# Substitutions in a minibinder against Vibrio ribonuclease H

The target, ribonuclease H from Vibrio: MTQARCSIYIGVSVYKDQGAIGIAVYDDTQTLSGSHRLLIDRPTDSAELELIACIEGLRYAIDGDVIYSSSDFCVRGYNEWLDDWKRRGWRKSDKKPVAYRQLWQLVDEERSKKFVDVRKLRSSPELDLAYRLAKEELEEEAH

The starting binder, 77 residues long: MEELEKKLKKYGNKDGWFKLMFYFFDVVAEYGTKEEFKELRALMRELIAKYKDEKEWEEVFKKIVELVRKILEAKAQ

Computed backbone of the complex, before any changes:
Amino acid sequence: MTQARCSIYIGVSVYKDQGAIGIAVYDDTQTLSGSHRLLIDRPTDSAELELIACIEGLRYAIDGDVIYSSSDFCVRGYNEWLDDWKRRGWRKSDKKPVAYRQLWQLVDEERSKKFVDVRKLRSSPELDLAYRLAKEELEEEAH
Amino acid sequence: MEELEKKLKKYGNKDGWFKLMFYFFDVVAEYGTKEEFKELRALMRELIAKYKDEKEWEEVFKKIVELVRKILEAKAQ
């Protein structure tokens, strides 16, 4: 049957030695059509988690879908930095490896297969839900 | 229409074509039917599949442009 654009919102939460991601999927009528949350049960940081969430969003997405993130790191890396990193063999201008290189390589793998956009969004109810899903995943783990 | 032609001039080369594809998706998402959006997805898959054959690639690209042009013309009147 026909299929319309989905908007995919990603969020993260970090607490003590655990992290989690949350993903909220909205259909073309702005109705919540799916959600996902995943525990990252190992030491991590917000930058890593945002990138993991982006990867999971990209794996879910199909052509024409849009991923929304509040992370400048994810959005600018995807749209502005990734091609240059590839060209330079995944090294910064000072010859040191790009931070989170292996995760960025996974992003590139997904980006190369499909037409999915990643856009910056500072706040919205949909983005708030994604962050809440991540927080709830962590809270349920403590129980 | 003027916006389409402007974008084709600015981005109608291999360096800018990714942004042009997202313009097409935005147009069809906002002004097209769900059937037209599904058609665009199919054409984008075909475009990727024919990446290494310039003649076939250009034929698919023309189909995409015509789909978008038709939608924009219908919107105007």

The binder meets the site with its second and third helices. Helix 2 lies against target Phe115, Val116 and Asp117 and pairs with Arg5 and Arg119. Helix 3 faces the target's N-terminal loop, Asp28 and the loop from Ile62 to Asp65, and also reaches Lys113 and Phe115.

All structures and binding effects here are predictions from computer-generated interfaces, not measurements. Each step modifies the incumbent, the best design so far, and is compared with it.

## Step 1: K34L + R41M

The K34L + R41M variant is predicted to bind far more weakly than the incumbent. Binder Lys34 forms a salt bridge with target Asp28, while binder Arg41 pairs with Asp65 and hydrogen-bonds to the backbone of Ala4 and Asp63. Leucine and methionine can reproduce none of this, which may explain why no reliable binding arrangement emerges.

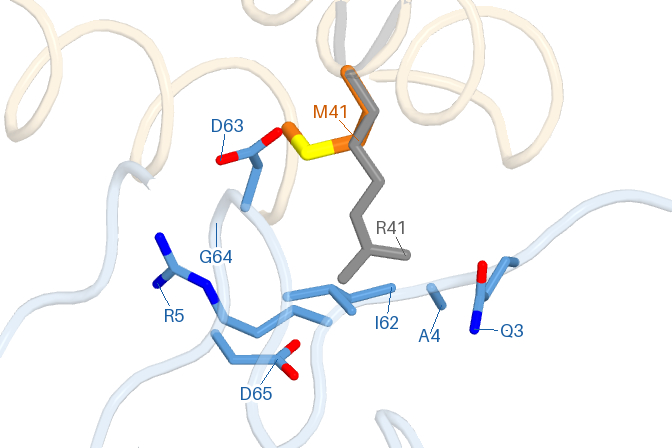
R41M is overlaid on the earlier pose near target Ala4, Asp63 and Asp65, with the old side chain gray, the new one orange and target residues blue. The close-ups each come from a single predicted structure, whose polar contacts are dashed; the description keeps to bonds found in a majority of the models.

## Step 2: F18S + I48K

With F18S + I48K, the modelled complex seems more tightly bound. Binder Phe18 and Ile48 both rest on target Phe115. Ser18 gives up that contact, but Lys48 keeps it and adds a salt bridge to Asp63 and a hydrogen bond to the Lys113 backbone. Binder Arg45 meanwhile loses its own bridge to Asp63. Lysine's greasy stem and charged tip plausibly suit this mixed surface. Both substitutions carry forward.

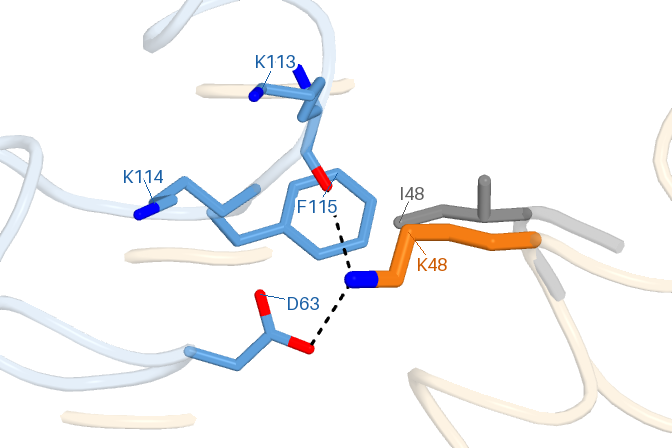
I48K is shown with target Asp63, Lys113 and Phe115.

## Step 3: F37Q + R45I

If F37Q + R45I were made, predicted binding would be severely compromised. In the incumbent, binder Phe37 leans on target Arg5, and Arg45 only grazes Asp63. The variant has no dependable pose. Losing the ring beside Arg5 is one possible cause, and placing isoleucine near an aspartate is another.

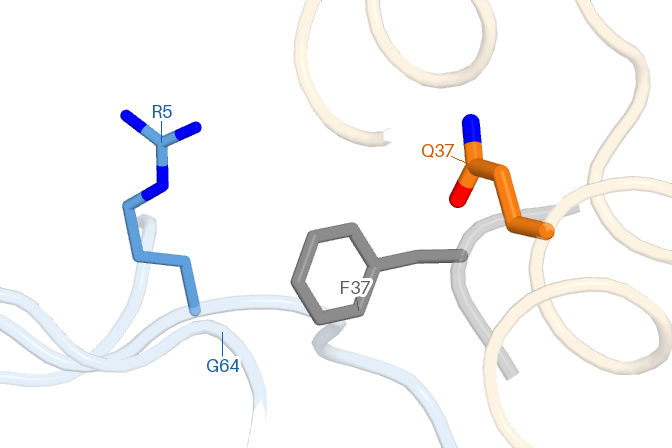
F37Q is shown with target Arg5 and Gly64.

## Step 4: F25I + K48N

Were the binder to take on F25I + K48N, the predicted result would be a loss of binding. Binder Phe25 covers target Asp63 and Gly64, whereas Ile25 reaches only Gly64. Asn48 hydrogen-bonds to Asp63 and the Lys113 backbone but cannot form a salt bridge. Binder Met44 and Leu47 gain contacts, apparently too little to offset the reduced coverage and lost charge.

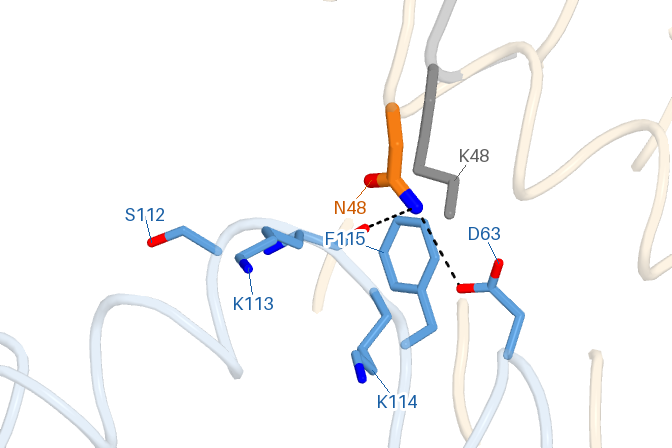
K48N is shown with target Asp63, Lys113 and Phe115.

## Step 5: F22H + F25D

As a variant of the incumbent, F22H + F25D is predicted to be a much weaker binder. Binder Phe22 spans target Phe115, Val116 and Asp117, and Phe25 covers Asp63 and Gly64. Both become polar, and no convincing complex forms. Asp25 would also bring a negative charge toward Asp63, a likely source of repulsion.

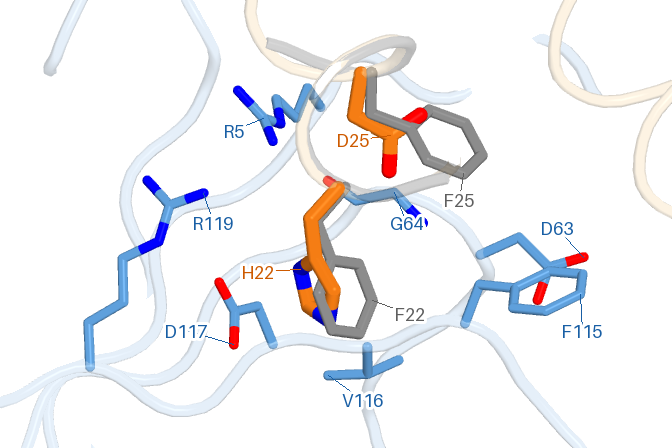
F22H and F25D are overlaid on the earlier pose near target Asp63, Gly64, Phe115 and Asp117.

## Step 6: F22R + K38E

The F22R + K38E variant is expected to bind on par with the incumbent. Binder Arg22 leaves target Phe115 and Val116 and forms a salt bridge with Asp117, but approaches the like-charged Arg119. Glu38 keeps the contact with target Thr2 and adds a hydrogen bond to the Gln3 backbone, while binder Lys48 loses its polar contacts. Gains and losses seem to cancel, and the incumbent stays.

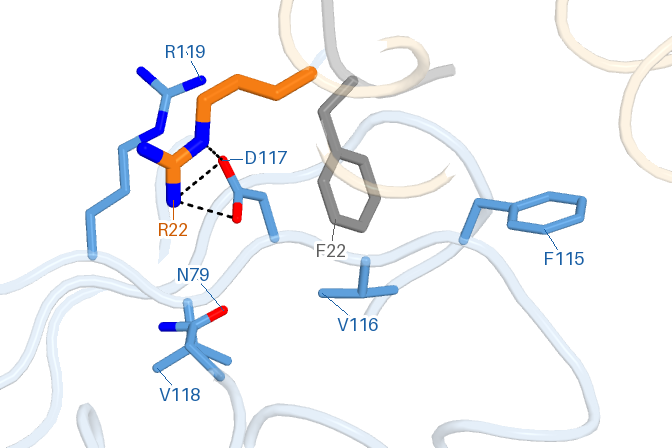
F22R is shown with target Phe115, Asp117 and Arg119.

## Step 7: D26F + R41Q

With D26F + R41Q, the modelled complex seems far more loosely bound, with no trustworthy pose. Binder Asp26 bridges target Arg5 and Arg119, which phenylalanine cannot do. Glutamine is shorter than Arg41 and lacks the charge to pair with target Asp65. Removing both sets of salt bridges probably accounts for the drop.

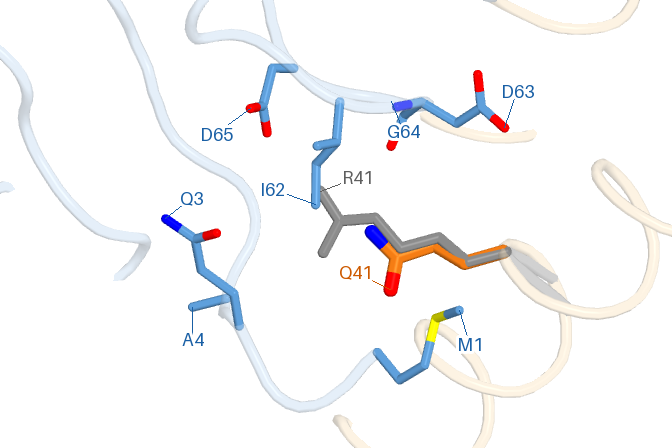
R41Q is overlaid on the earlier pose near target Gln3, Asp63 and Asp65.

## Step 8: D26G + K48R

If D26G + K48R were made, computed binding would be badly compromised. No settled arrangement is found. Glycine removes the binder's partner for target Arg5 and Arg119 and may loosen helix 2. Arg48 retains the charge that faces target Asp63, so suspicion falls on position 26, although arginine's bulk could also matter.

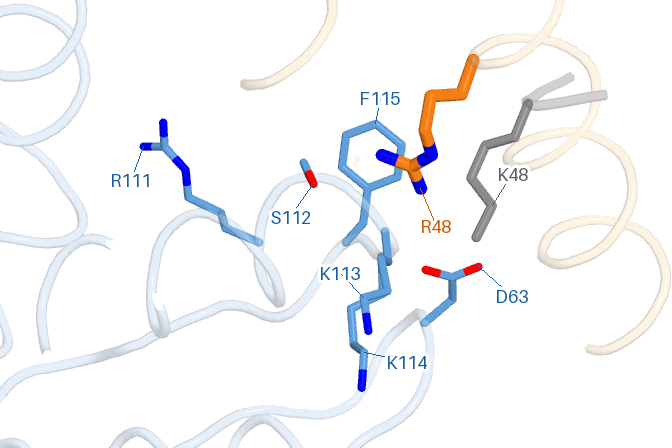
K48R is shown with target Asp63, Lys113 and Phe115.

## Step 9: F22Y + F25Y

Were the binder to take on F22Y + F25Y, a loss of binding would be expected. Both rings keep their target neighbours, and Tyr22 even adds a hydrogen bond to the Val116 backbone. The contacts do not explain the decline, though burying hydroxyl groups may carry a cost.

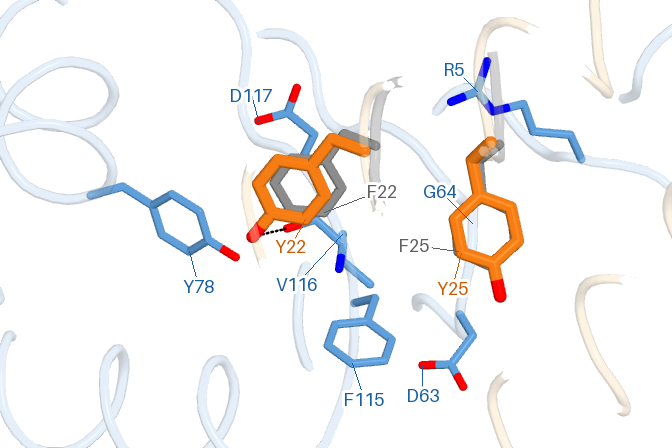
F22Y and F25Y are shown with target Asp63, Gly64, Phe115 and Val116.

## Step 10: F25W + R45G

As a variant of the incumbent, F25W + R45G is predicted to bind far more weakly, and its placement is uncertain. Tryptophan may be too large for the space binder Phe25 fills over target Asp63 and Gly64. Arg45 contributes little direct contact, but glycine there could destabilize helix 3.

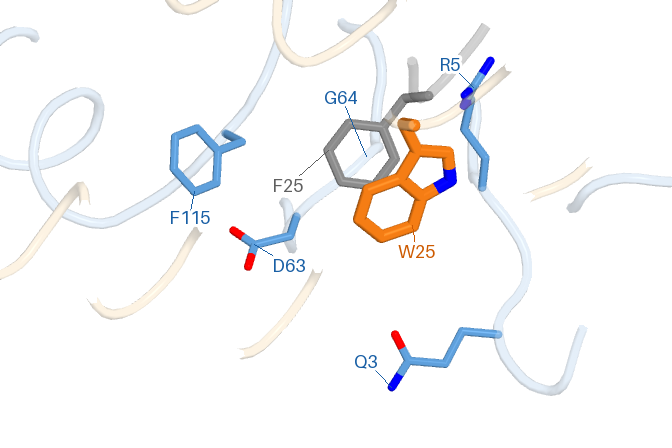
F25W is shown with target Asp63, Gly64 and Phe115.

## Step 11: K34Y + K38L

The K34Y + K38L variant is predicted to bind more weakly than the incumbent. Binder Tyr34 lies against target Gln3 and Ala4 but forfeits the salt bridge with Asp28. Leu38 loses lysine's contact with target Thr2 and merely brushes Gln3. Uncharged packing seems a poor exchange at this polar edge.

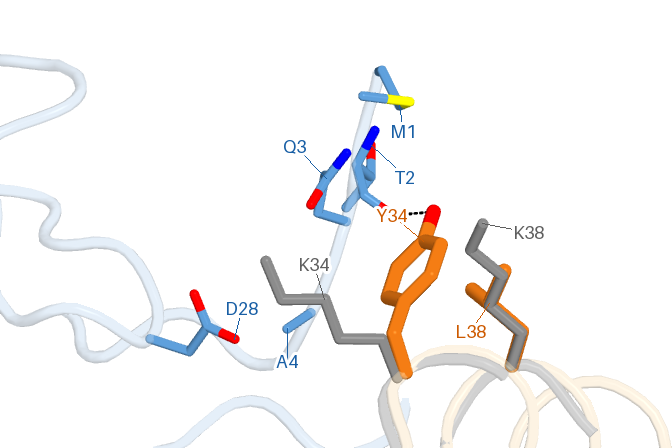
K34Y and K38L are shown with target Thr2, Gln3, Ala4 and Asp28.

## Step 12: W17F + M44A

With W17F + M44A, the modelled complex seems more tightly bound. Binder Trp17 hardly reaches target Phe115, whereas Phe17 sits against it. Ala44 retains methionine's contact with Phe115 and also meets Asp63. Smaller side chains may let the helices settle closer. Binder Lys48 shifts from target Asp63 and Lys113 to Ser112 and Lys114, so its salt bridge appears dispensable here. This variant becomes the incumbent.

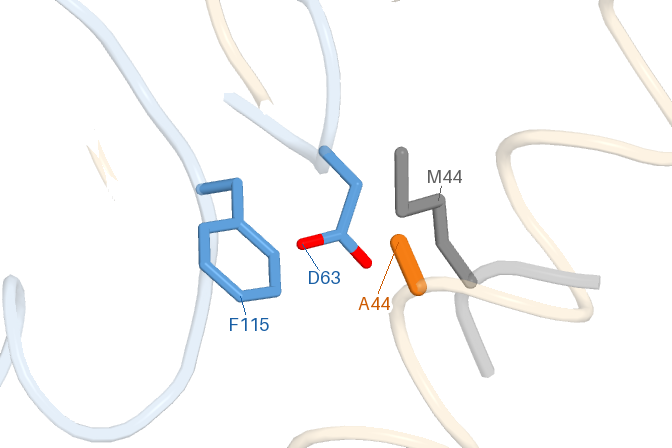
M44A is shown with target Asp63 and Phe115.

## Step 13: K34R + R45Q

If K34R + R45Q were made, predicted binding would improve. Binder Lys34 is by now only loosely in touch with target Asp28. Arg34 restores the salt bridge and also rests on Ala4, plausibly through its longer reach. Gln45, like the arginine before it, just skims target Asp63, while binder Lys48 regains its bonds to Asp63 and Lys113. Either substitution could contribute, and both are kept.

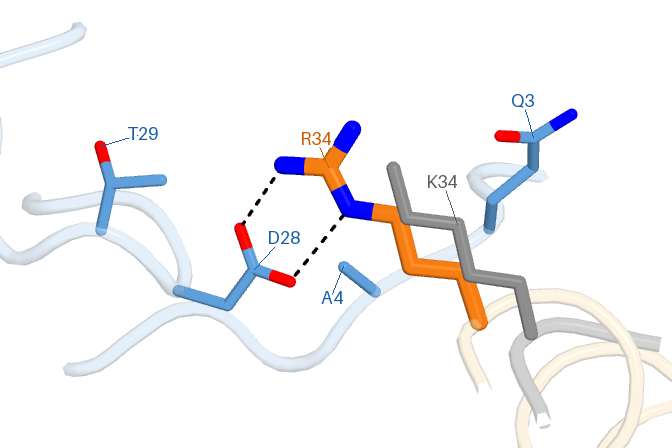
K34R is shown with target Ala4 and Asp28.

## Step 14: D15E + F37Y

Were the binder to take on D15E + F37Y, essentially no change in binding would be expected. Binder position 15 lies in a loop and makes no lasting target contact with either acid. Tyr37 loses target Gly64 but still covers Ala4 and Arg5, suggesting that either ring serves. The incumbent stays.

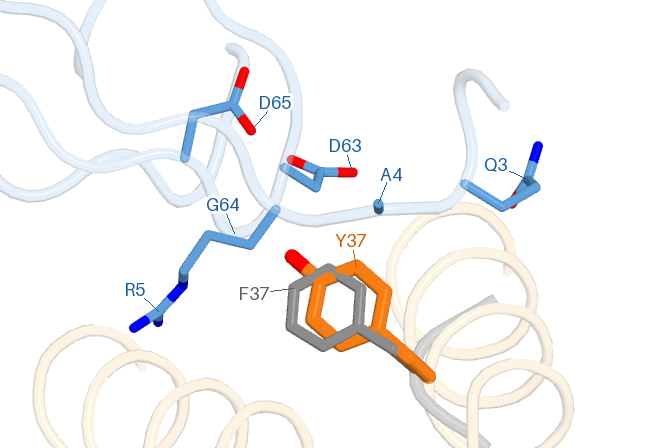
F37Y is shown with target Ala4, Arg5 and Gly64.

## Step 15: A29W + Q45G

As a variant of the incumbent, A29W + Q45G is predicted to be a weaker binder. Binder Ala29 touches target Arg5, and Trp29 extends this to Ala4 and Asp28. The backbone of binder Phe25 also gains a hydrogen bond to Arg5, and position 45 remains marginal. These contacts do not explain the loss, but crowding by tryptophan or helix weakening by glycine might.

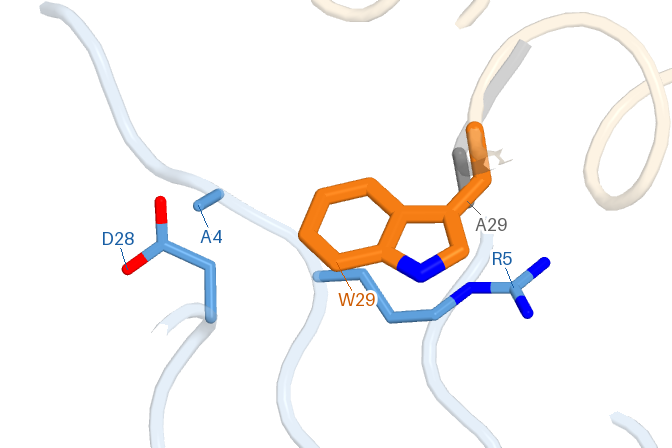
A29W is shown with target Ala4, Arg5 and Asp28.

## Step 16: F22I + Q45R

The F22I + Q45R variant is expected to bind about as well as the incumbent. Binder Ile22 keeps only target Asp117, but Phe25 picks up Phe115, perhaps compensating. Arg45 makes only glancing contact with target Met1 and Asp63. Neither substitution carries forward.

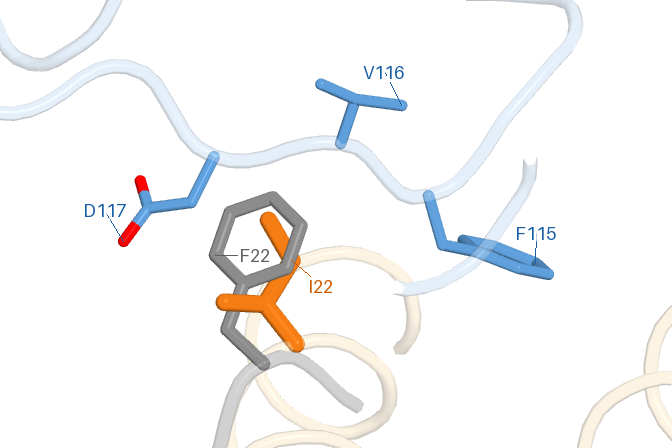
F22I is shown with target Phe115, Val116 and Asp117.

## The resulting design

The best design comes from step 13 and carries W17F + F18S + K34R + M44A + R45Q + I48K. It is predicted to bind far better than the starting binder, with a confidently modelled interface.

Its sequence: MEELEKKLKKYGNKDGFSKLMFYFFDVVAEYGTREEFKELRALAQELKAKYKDEKEWEEVFKKIVELVRKILEAKAQ

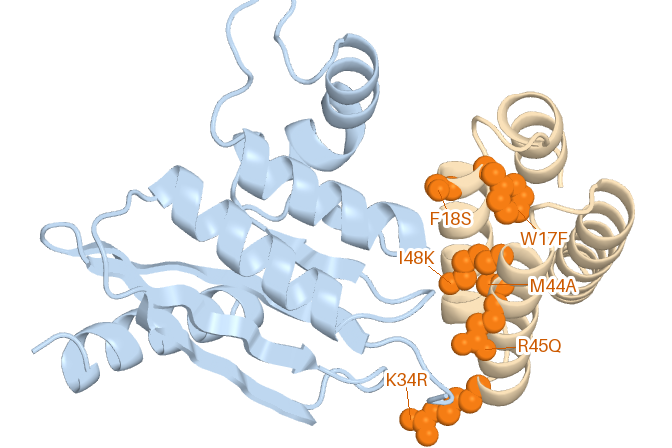
The final complex shows the target in pale blue, the binder in pale orange and the side chains changed from the start as orange spheres.

## What this target wants from a binder

Because substitutions come in pairs, individual preferences are inferences. The predictions favor a compact nonpolar setting for target Phe115, supplied by binder Phe17, Met21, Phe22, Ala44 and the stem of Lys48. They favor phenylalanine at binder position 25, over target Asp63 and Gly64, and an aromatic ring at 37, against Ala4 and Arg5. Position 22 is more permissive, with arginine and isoleucine each appearing in a variant predicted to match its incumbent.

Around this packing, the predictions favor complementary charges. Binder Asp26 pairs with target Arg5 and Arg119, Arg34 with Asp28, Arg41 with Asp65 and nearby backbone, and Lys48 with Asp63 and the Lys113 backbone. They argue against removing the charge at 26, 34 or 41, replacing Phe25, or putting glycine into the contacting helices. Extra bulk or an added hydrogen bond does not by itself promise stronger predicted binding.